# A helical minibinder against TusB

A tyrosine stands at one end of this binding site on TusB, a subunit of a bacterial sulfurtransferase complex, offering both an aromatic ring to lean on and a hydroxyl to hydrogen-bond. The binder set against it had 70 residues. All structures and binding effects described here, however plausible, were computed and never measured.

Target sequence: MLHIVKKSPYESSALNNAINYIRQGDIMLLTEDGVYAAKKGGKFSNLINEVLQKNHVYCLLADAKARGILESEVIENVKLLDYNGFVEKVVEHNPMTWA

Starting binder: SEEEEEEDEEEKEYLKNLLKRRLAILRSGAAAGDPDFFRQLRALIQHFVEVNERRSKFKREREAAKQQHQ

Predicted structure:
Amino acid sequence: MLHIVKKSPYESSALNNAINYIRQGDIMLLTEDGVYAAKKGGKFSNLINEVLQKNHVYCLLADAKARGILESEVIENVKLLDYNGFVEKVVEHNPMTWA
Amino acid sequence: SEEEEEEDEEEKEYLKNLLKRRLAILRSGAAAGDPDFFRQLRALIQHFVEVNERRSKFKREREAAKQQHQ
């Protein structure tokens, strides 16, 4: 299953709700304001690192760039996706949106 | 309903094929500098996600109903 998190962890429980549902073999994709969770040294970086211990976490590059987040500011093991990668993940997995 | 599930599966397959065609355009470089292409691709991805969410919601509701009757 693909968990798409669209809301900022500073303004919504979407990330926490997705974490409570995520199972082994699922993947997470941070999109829109959800990309703020992927910022290095941020309030939620420890929470994201915990998810990374069991699951792949992705961040949409276009959405991070639109919000002024540099590639170098993204948590080390969070992978940046372009639009090719985004389509591949939504086609290969069963997507579910958290907002 | 069984009819809604069949329509969603057909729509999912149709949208999946459209997504593959849009990717082929992107890989060819023909979309370079075209903001309408990316806006349309983003909208298509969102629609594909929405179709899949409807199915996941129905599946969860059926499973919950079955467990309450056991």
């Amino acid at each position: 299953m693909l968990h798409i998190v669209k809301k900022s962890p500073y303004e919504s429980s979407a990330l926490n709700n997705a974490i409570n549902y995520i199972r082994q073999g699922d993947i997470m994709l941070l999109t829109e304001d959800g990309v703020y969770a992927a910022k290095k040294g941020g309030k939620f970086s420890n929470l994201i690192n915990e998810v990374l211990q069991k699951n792949h976490v992705y961040c949409l590059l276009a959405d991070a760039k639109a919000r002024g987040i540099l590639e170098s500011e993204v948590i080390e093991n969070v992978k940046l996706l372009d639009y090719n990668g985004f389509v591949e993940k939504v086609v290969e997995h069963n997507p579910m949106t958290w907002a | 309903s069984e009819e809604e599930e069949e329509e969603d599966e057909e729509e999912k397959e149709y949208l999946k094929n459209l997504l593959k065609r849009r990717l082929a355009i992107l890989r060819s470089g023909a979309a370079a500098g075209d903001p309408d292409f990316f806006r349309q691709l983003r909208a298509l991805i969102q629609h594909f996600v929405e179709v899949n969410e409807r199915r996941s919601k129905f599946k969860r509701e059926r499973e919950a109903a079955k467990q309450q009757h056991q």

That tyrosine, Y83, lay on a target helix with F86, V87, V90 and V91, which the binder covered with L19 and L23 from its first helix and F38, L41, I45, F48 and V49 from its second. Binder R27 and R42 formed salt bridges to the target's E88 and D63. Farther along, the second helix met the target strand carrying P95, M96 and T97. Each candidate was made from the best design so far, the template, and compared with it.

## The edges of the site and the tyrosine

In the model, S56N appeared to leave the binder no better or worse at binding TusB. S56, on the second helix, had no lasting contact, whereas the longer asparagine hydrogen-bonded to the target's loop residue N94. Binder N52 also gained hydrogen bonds to N94 and the P95 backbone, while R27 lost its bond to the target's N84. The new contacts brought no net benefit, and the template was unchanged.

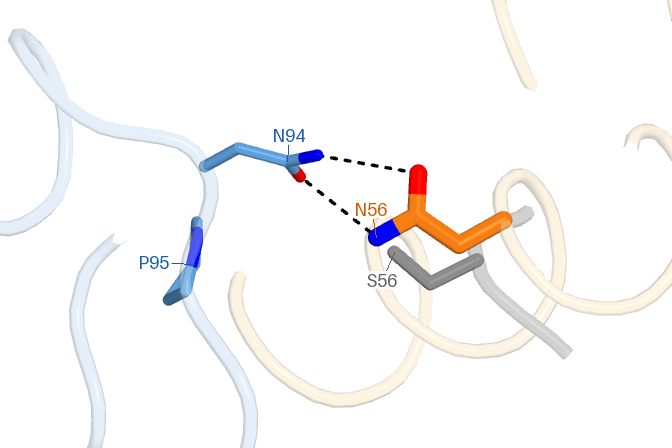
S56N beside target N94 and P95, with the old side chain gray, the new one orange and target residues blue, as in all the close-ups. In every panel, a dashed line is a polar contact in that particular model; the text follows the consensus of the predictions, so the two can differ.

Given L26Q/R60I, the candidate was expected to fall short of the template in binding. L26, on the first helix, had only grazed the target's Y83 and N84, and glutamine made no stable contact. On the second helix, isoleucine kept R60's contact with target M96 and added Y21. Losing a greasy side chain beside the tyrosine may have been the cost, but the two mutations were not separated.

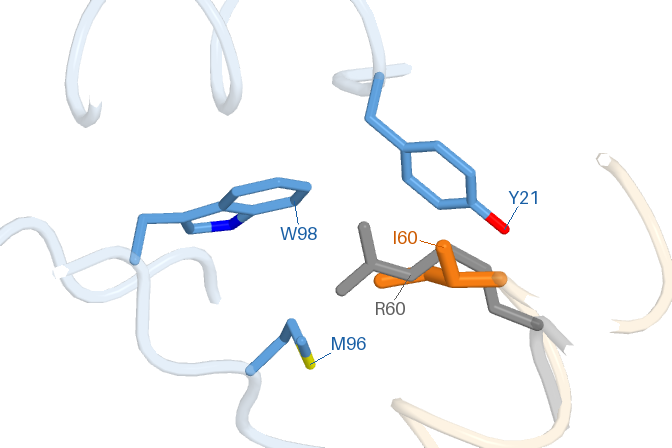
R60I near target Y21, M96 and W98, with the old binder superposed on the new pose.

The model suggested that L41S/R42Q severely hindered recognition of the target, and it could not place this candidate reliably. Both second-helix residues had rested against the target's Y83, and R42 had also hydrogen-bonded to it, touched F86 and paired with D63. Serine removes most of leucine's hydrophobic surface and glutamine has no charge, so together they probably dismantled the hold on the tyrosine.

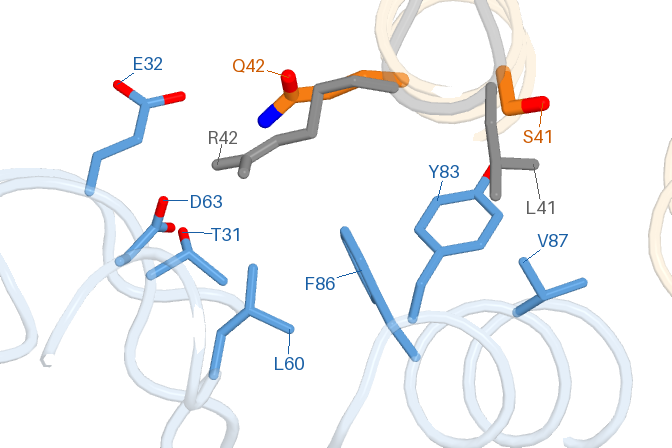
L41S/R42Q with nearby target residues, including E32, D63, Y83 and F86.

On the prediction, R27Q made binding essentially no different. This first-helix arginine had hydrogen-bonded to the target's N84 and formed a salt bridge with E88. Glutamine kept only the hydrogen bond, and binder E53 stopped resting on target T97. The salt bridge seemed dispensable, as ion pairs at a wet rim often are. The template kept its arginine.

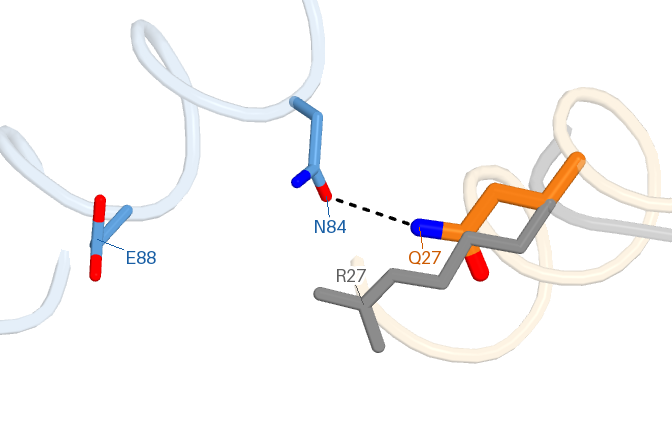
R27Q opposite target N84 and E88.

## The hydrophobic face

The computed effect of L19Q/L26I on binding was strongly unfavorable, and no trustworthy pose emerged. Within the first helix, L19 had lain against the target's V87, while L26 only brushed Y83 and N84. I suspected the glutamine, since a valine offers an amide nothing to hydrogen-bond with, but this pair alone could not settle it.

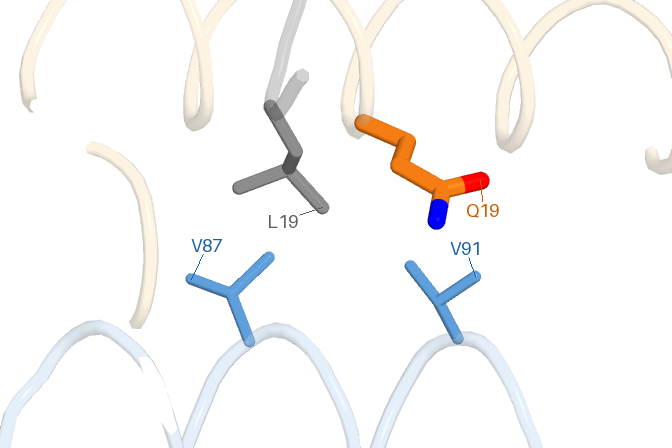
L19Q near target V87 and V91, with the candidate superposed on the earlier design's pose.

V49L appeared, in the model, to leave binding about where it was. V49 on the second helix had touched the target's I4, V90 and P95, and leucine kept I4 and P95. Binder I45 came off V90, F48 came off V91 and R27 lost its bond to N84, while L23 and L26 settled against target E88 and Y83. The larger side chain seemed to redistribute the packing without improving it, and was not kept.

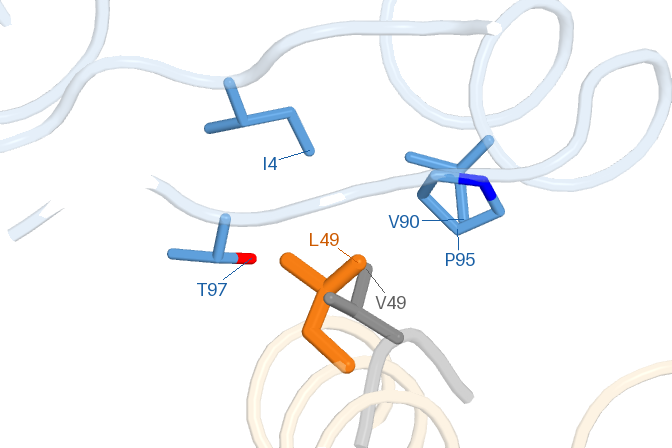
V49L among target I4, V90, P95 and T97.

With I45L, the candidate was expected to bind less well than the template. Either side chain, in the middle of the second helix's binding face, touched the target's F86, V87 and V90. The only contact lost was that of binder R42 against the Y83 ring. Leucine branches one carbon farther out than isoleucine, so I inferred that shape mattered here, perhaps for seating the neighboring arginine.

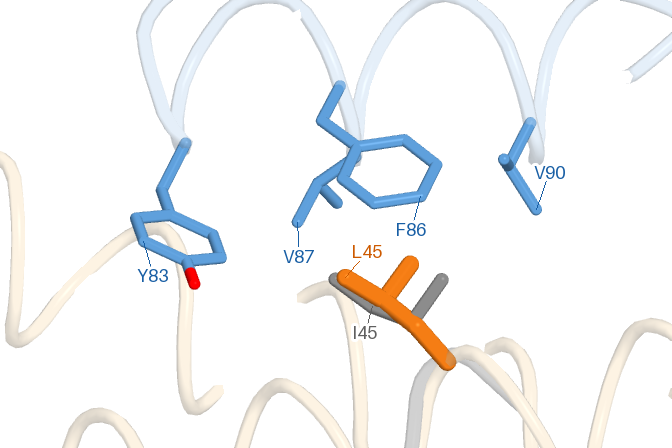
I45L facing target Y83, F86, V87 and V90.

## Around the target's loop and strand

The model suggested that K12H enhanced recognition of TusB, and this candidate became the template. K12, early in the first helix, had scarcely reached the target's N94, and histidine made no lasting contact at all. Elsewhere, binder N52 gained hydrogen bonds to N94 and the P95 backbone, and L26 settled on Y83. R27 lost its bond to N84, and E53 its packing against T97. Much the same rearrangement had accompanied S56N without benefit, so the contacts did not explain the gain.

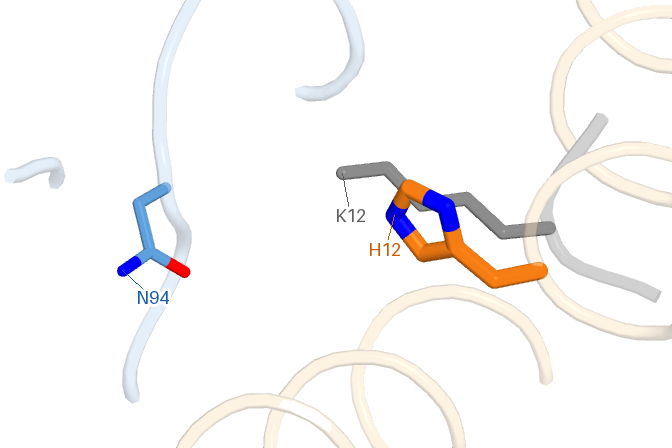
K12H near target N94.

On the prediction, E53M/S56N made binding stronger, and both mutations joined K12H in the template. E53 had touched the target's M96 and hydrogen-bonded to the side chain and backbone of T97, whereas methionine kept only the M96 contact. Binder S56 by now bonded to N94, and asparagine did likewise. Binder F48 and V49 gained contacts with P95 and M96, while R42 came off F86 and I45 off V87. Methionine may suit this greasy stretch better than a carboxylate, which is costly to strip of water. S56N had been neutral earlier, but on another template, and E53M was never tried alone.

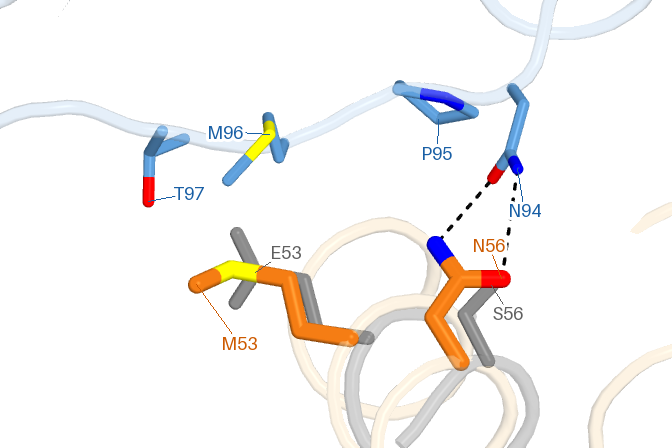
E53M/S56N along target N94, P95, M96 and T97.

## Along both binder helices

For L19F/R42K, the computed effect on binding was heavily unfavorable. Phenylalanine touched the target's V87 and V91, just as L19 did in the template. Lysine preserved the salt bridge to D63 but lost both the hydrogen bond and the packing against Y83, and binder I45 slipped off V90. A positive charge cannot replace everything that arginine's flat guanidinium does, which could account for the loss, although the bulkier ring at 19 might equally have contributed.

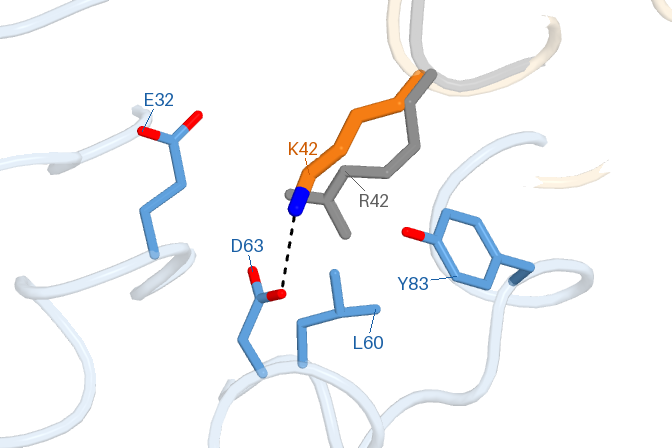
R42K among target E32, L60, D63 and Y83.

In the model, Q46D seemed neither to help nor to harm binding. Q46, on the second helix, had hydrogen-bonded to the target's K6 in the starting design but had no regular partner in this template. Aspartate formed a salt bridge with K6 while also approaching the target's negatively charged E32. Attraction and repulsion may have cancelled, and the glutamine stayed.

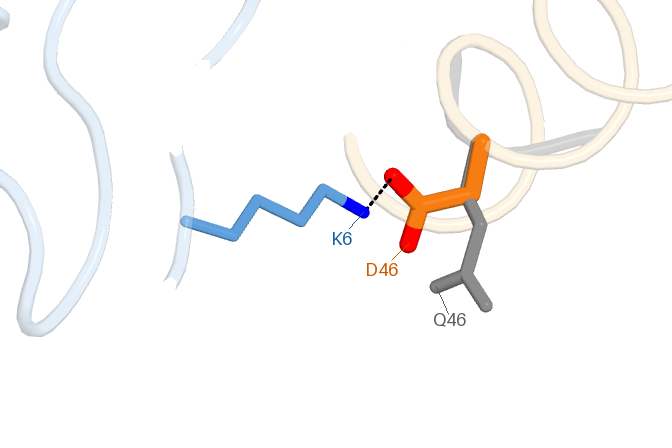
Q46D beside target K6.

Given E13R/L26I, the candidate was expected to match the template in binding, and it was not adopted. Neither glutamate nor arginine at first-helix position 13 engaged the target, and isoleucine lay against Y83 and N84 as L26 did. Binder K16 gained a hydrogen bond to the V91 backbone, and R27 regained its bond to N84. Seeing L26I tolerated here made L19Q the likelier cause of the earlier L19Q/L26I result.

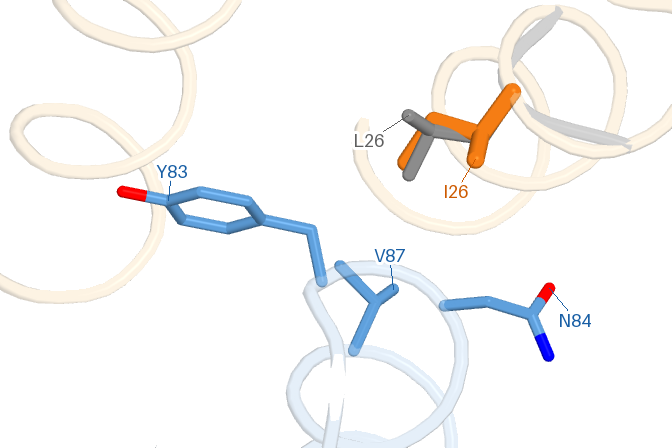
L26I next to target Y83, N84 and V87.

The model suggested that Q46D/F48Y did not appreciably affect recognition, so the template stood. The aspartate again paired with the target's K6 close to E32. Tyrosine covered V90 and P95 as F48 had, its hydroxyl finding no target partner. Binder R42 gained a salt bridge to E32 but stopped packing against Y83, and M53 reached T97. Since Q46D alone had been neutral, either aromatic ring seemed acceptable at 48.

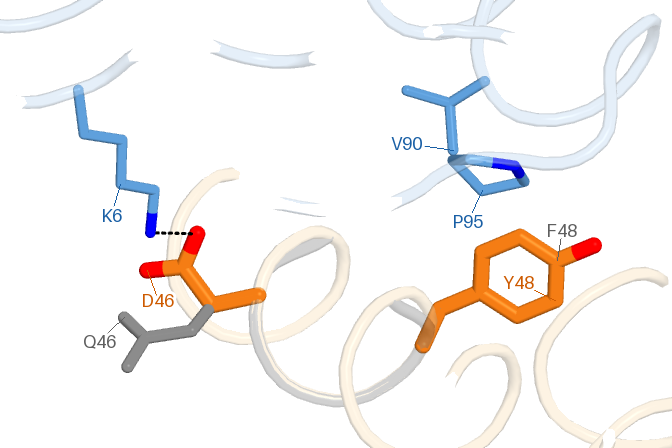
Q46D/F48Y with target K6, V90 and P95.

On the prediction, V49L/N56S made binding weaker. Leucine kept the target's P95 but exchanged M96 for I4, and serine lost the asparagine's hydrogen bond to N94. Binder I45 came off V90 and F48 off P95, although R42 reached F86 and M53 reached T97. Swaps at each position had been neutral in the starting design, so their cost apparently depended on being combined or on the rest of the template.

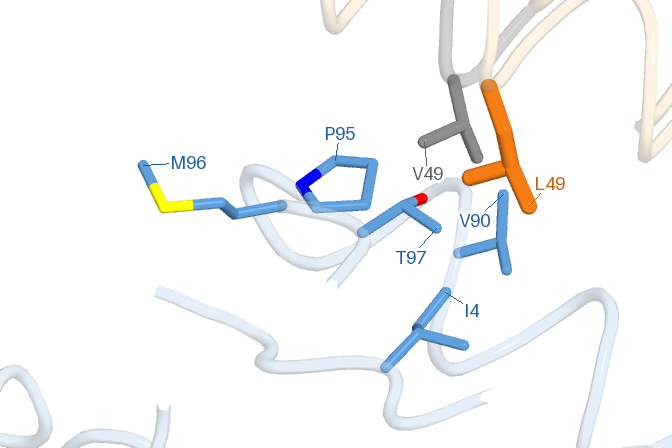
V49L near target I4, V90, P95, M96 and T97.

The computed effect of L19W/F48L on binding was sharply unfavorable, leaving no dependable pose. Binder L19 had covered the target's V87 and V91, and F48 had covered V90 and P95. Tryptophan might have crowded the valines while the smaller leucine left a gap nearby. Every replacement of L19 had accompanied a large predicted loss, though always with a second mutation.

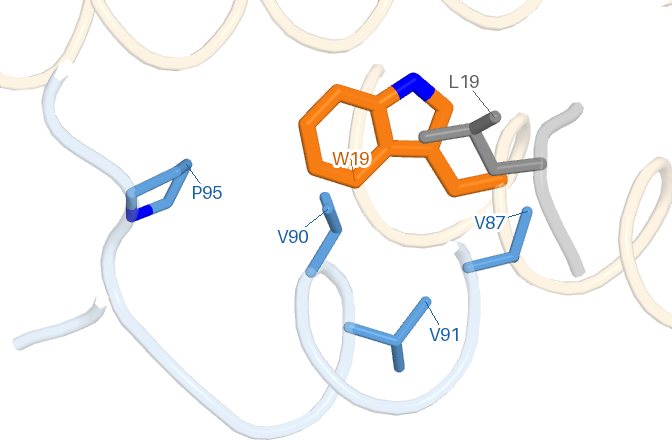
L19W with target V87, V90, V91 and P95.

In the model, L26F appeared to leave the binder worse at binding TusB. Leucine had touched both Y83 and N84 of the target, whereas phenylalanine kept only N84. Binder L23 also came off E88, and the return of R27's bond to N84 and I45's contact with V87 did not compensate. The rigid ring probably fitted beside the tyrosine less well than a branched aliphatic side chain.

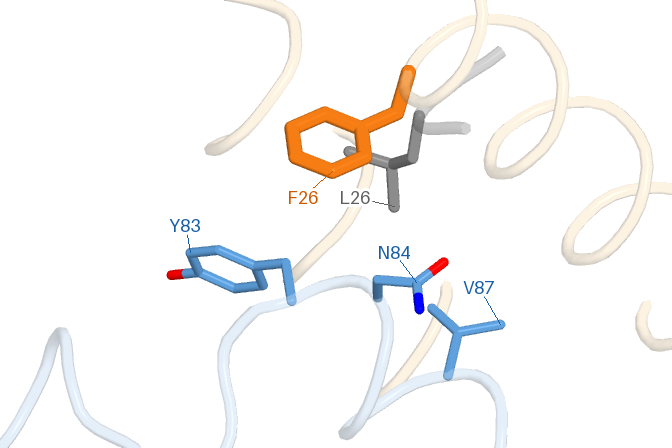
L26F beside target Y83, N84 and V87.

## What TusB asks of a binder

The best design carried K12H/E53M/S56N. It was predicted to bind better than the starting design, with a confidently modelled interface.

Final binder: SEEEEEEDEEEHEYLKNLLKRRLAILRSGAAAGDPDFFRQLRALIQHFVEVNMRRNKFKREREAAKQQHQ

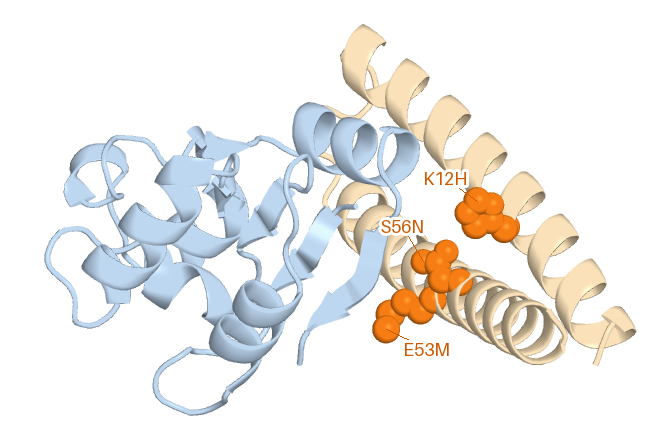
The whole final complex, with the target pale blue, the binder pale orange and side chains that differ from the start as orange spheres.

The predictions favored surrounding the target's Y83 with hydrophobic side chains at binder positions 26, 38 and 41, plus an arginine at 42 that could engage both the tyrosine and D63. Over the target's F86, V87, V90 and V91, they favored leucine at 19, isoleucine at 45 and an aromatic ring at 48, with valine the safer choice at 49. The cases for L19, L41, R42 and the ring at 48 rested on paired mutations, and L23 and F38 were never varied.

Along the target's N94 to M96, the favored arrangement was methionine at binder position 53 between hydrogen-bonding asparagines at 52 and 56. Histidine was preferred to lysine at 12, for no evident reason.

The predictions argued against polar or bulky residues at 19, leucine at 45, and phenylalanine or possibly glutamine at 26. Salt bridges to the target's E88 and K6 made little computed difference, so a closely fitted nonpolar surface appeared to matter more than extra charge pairs at the rim.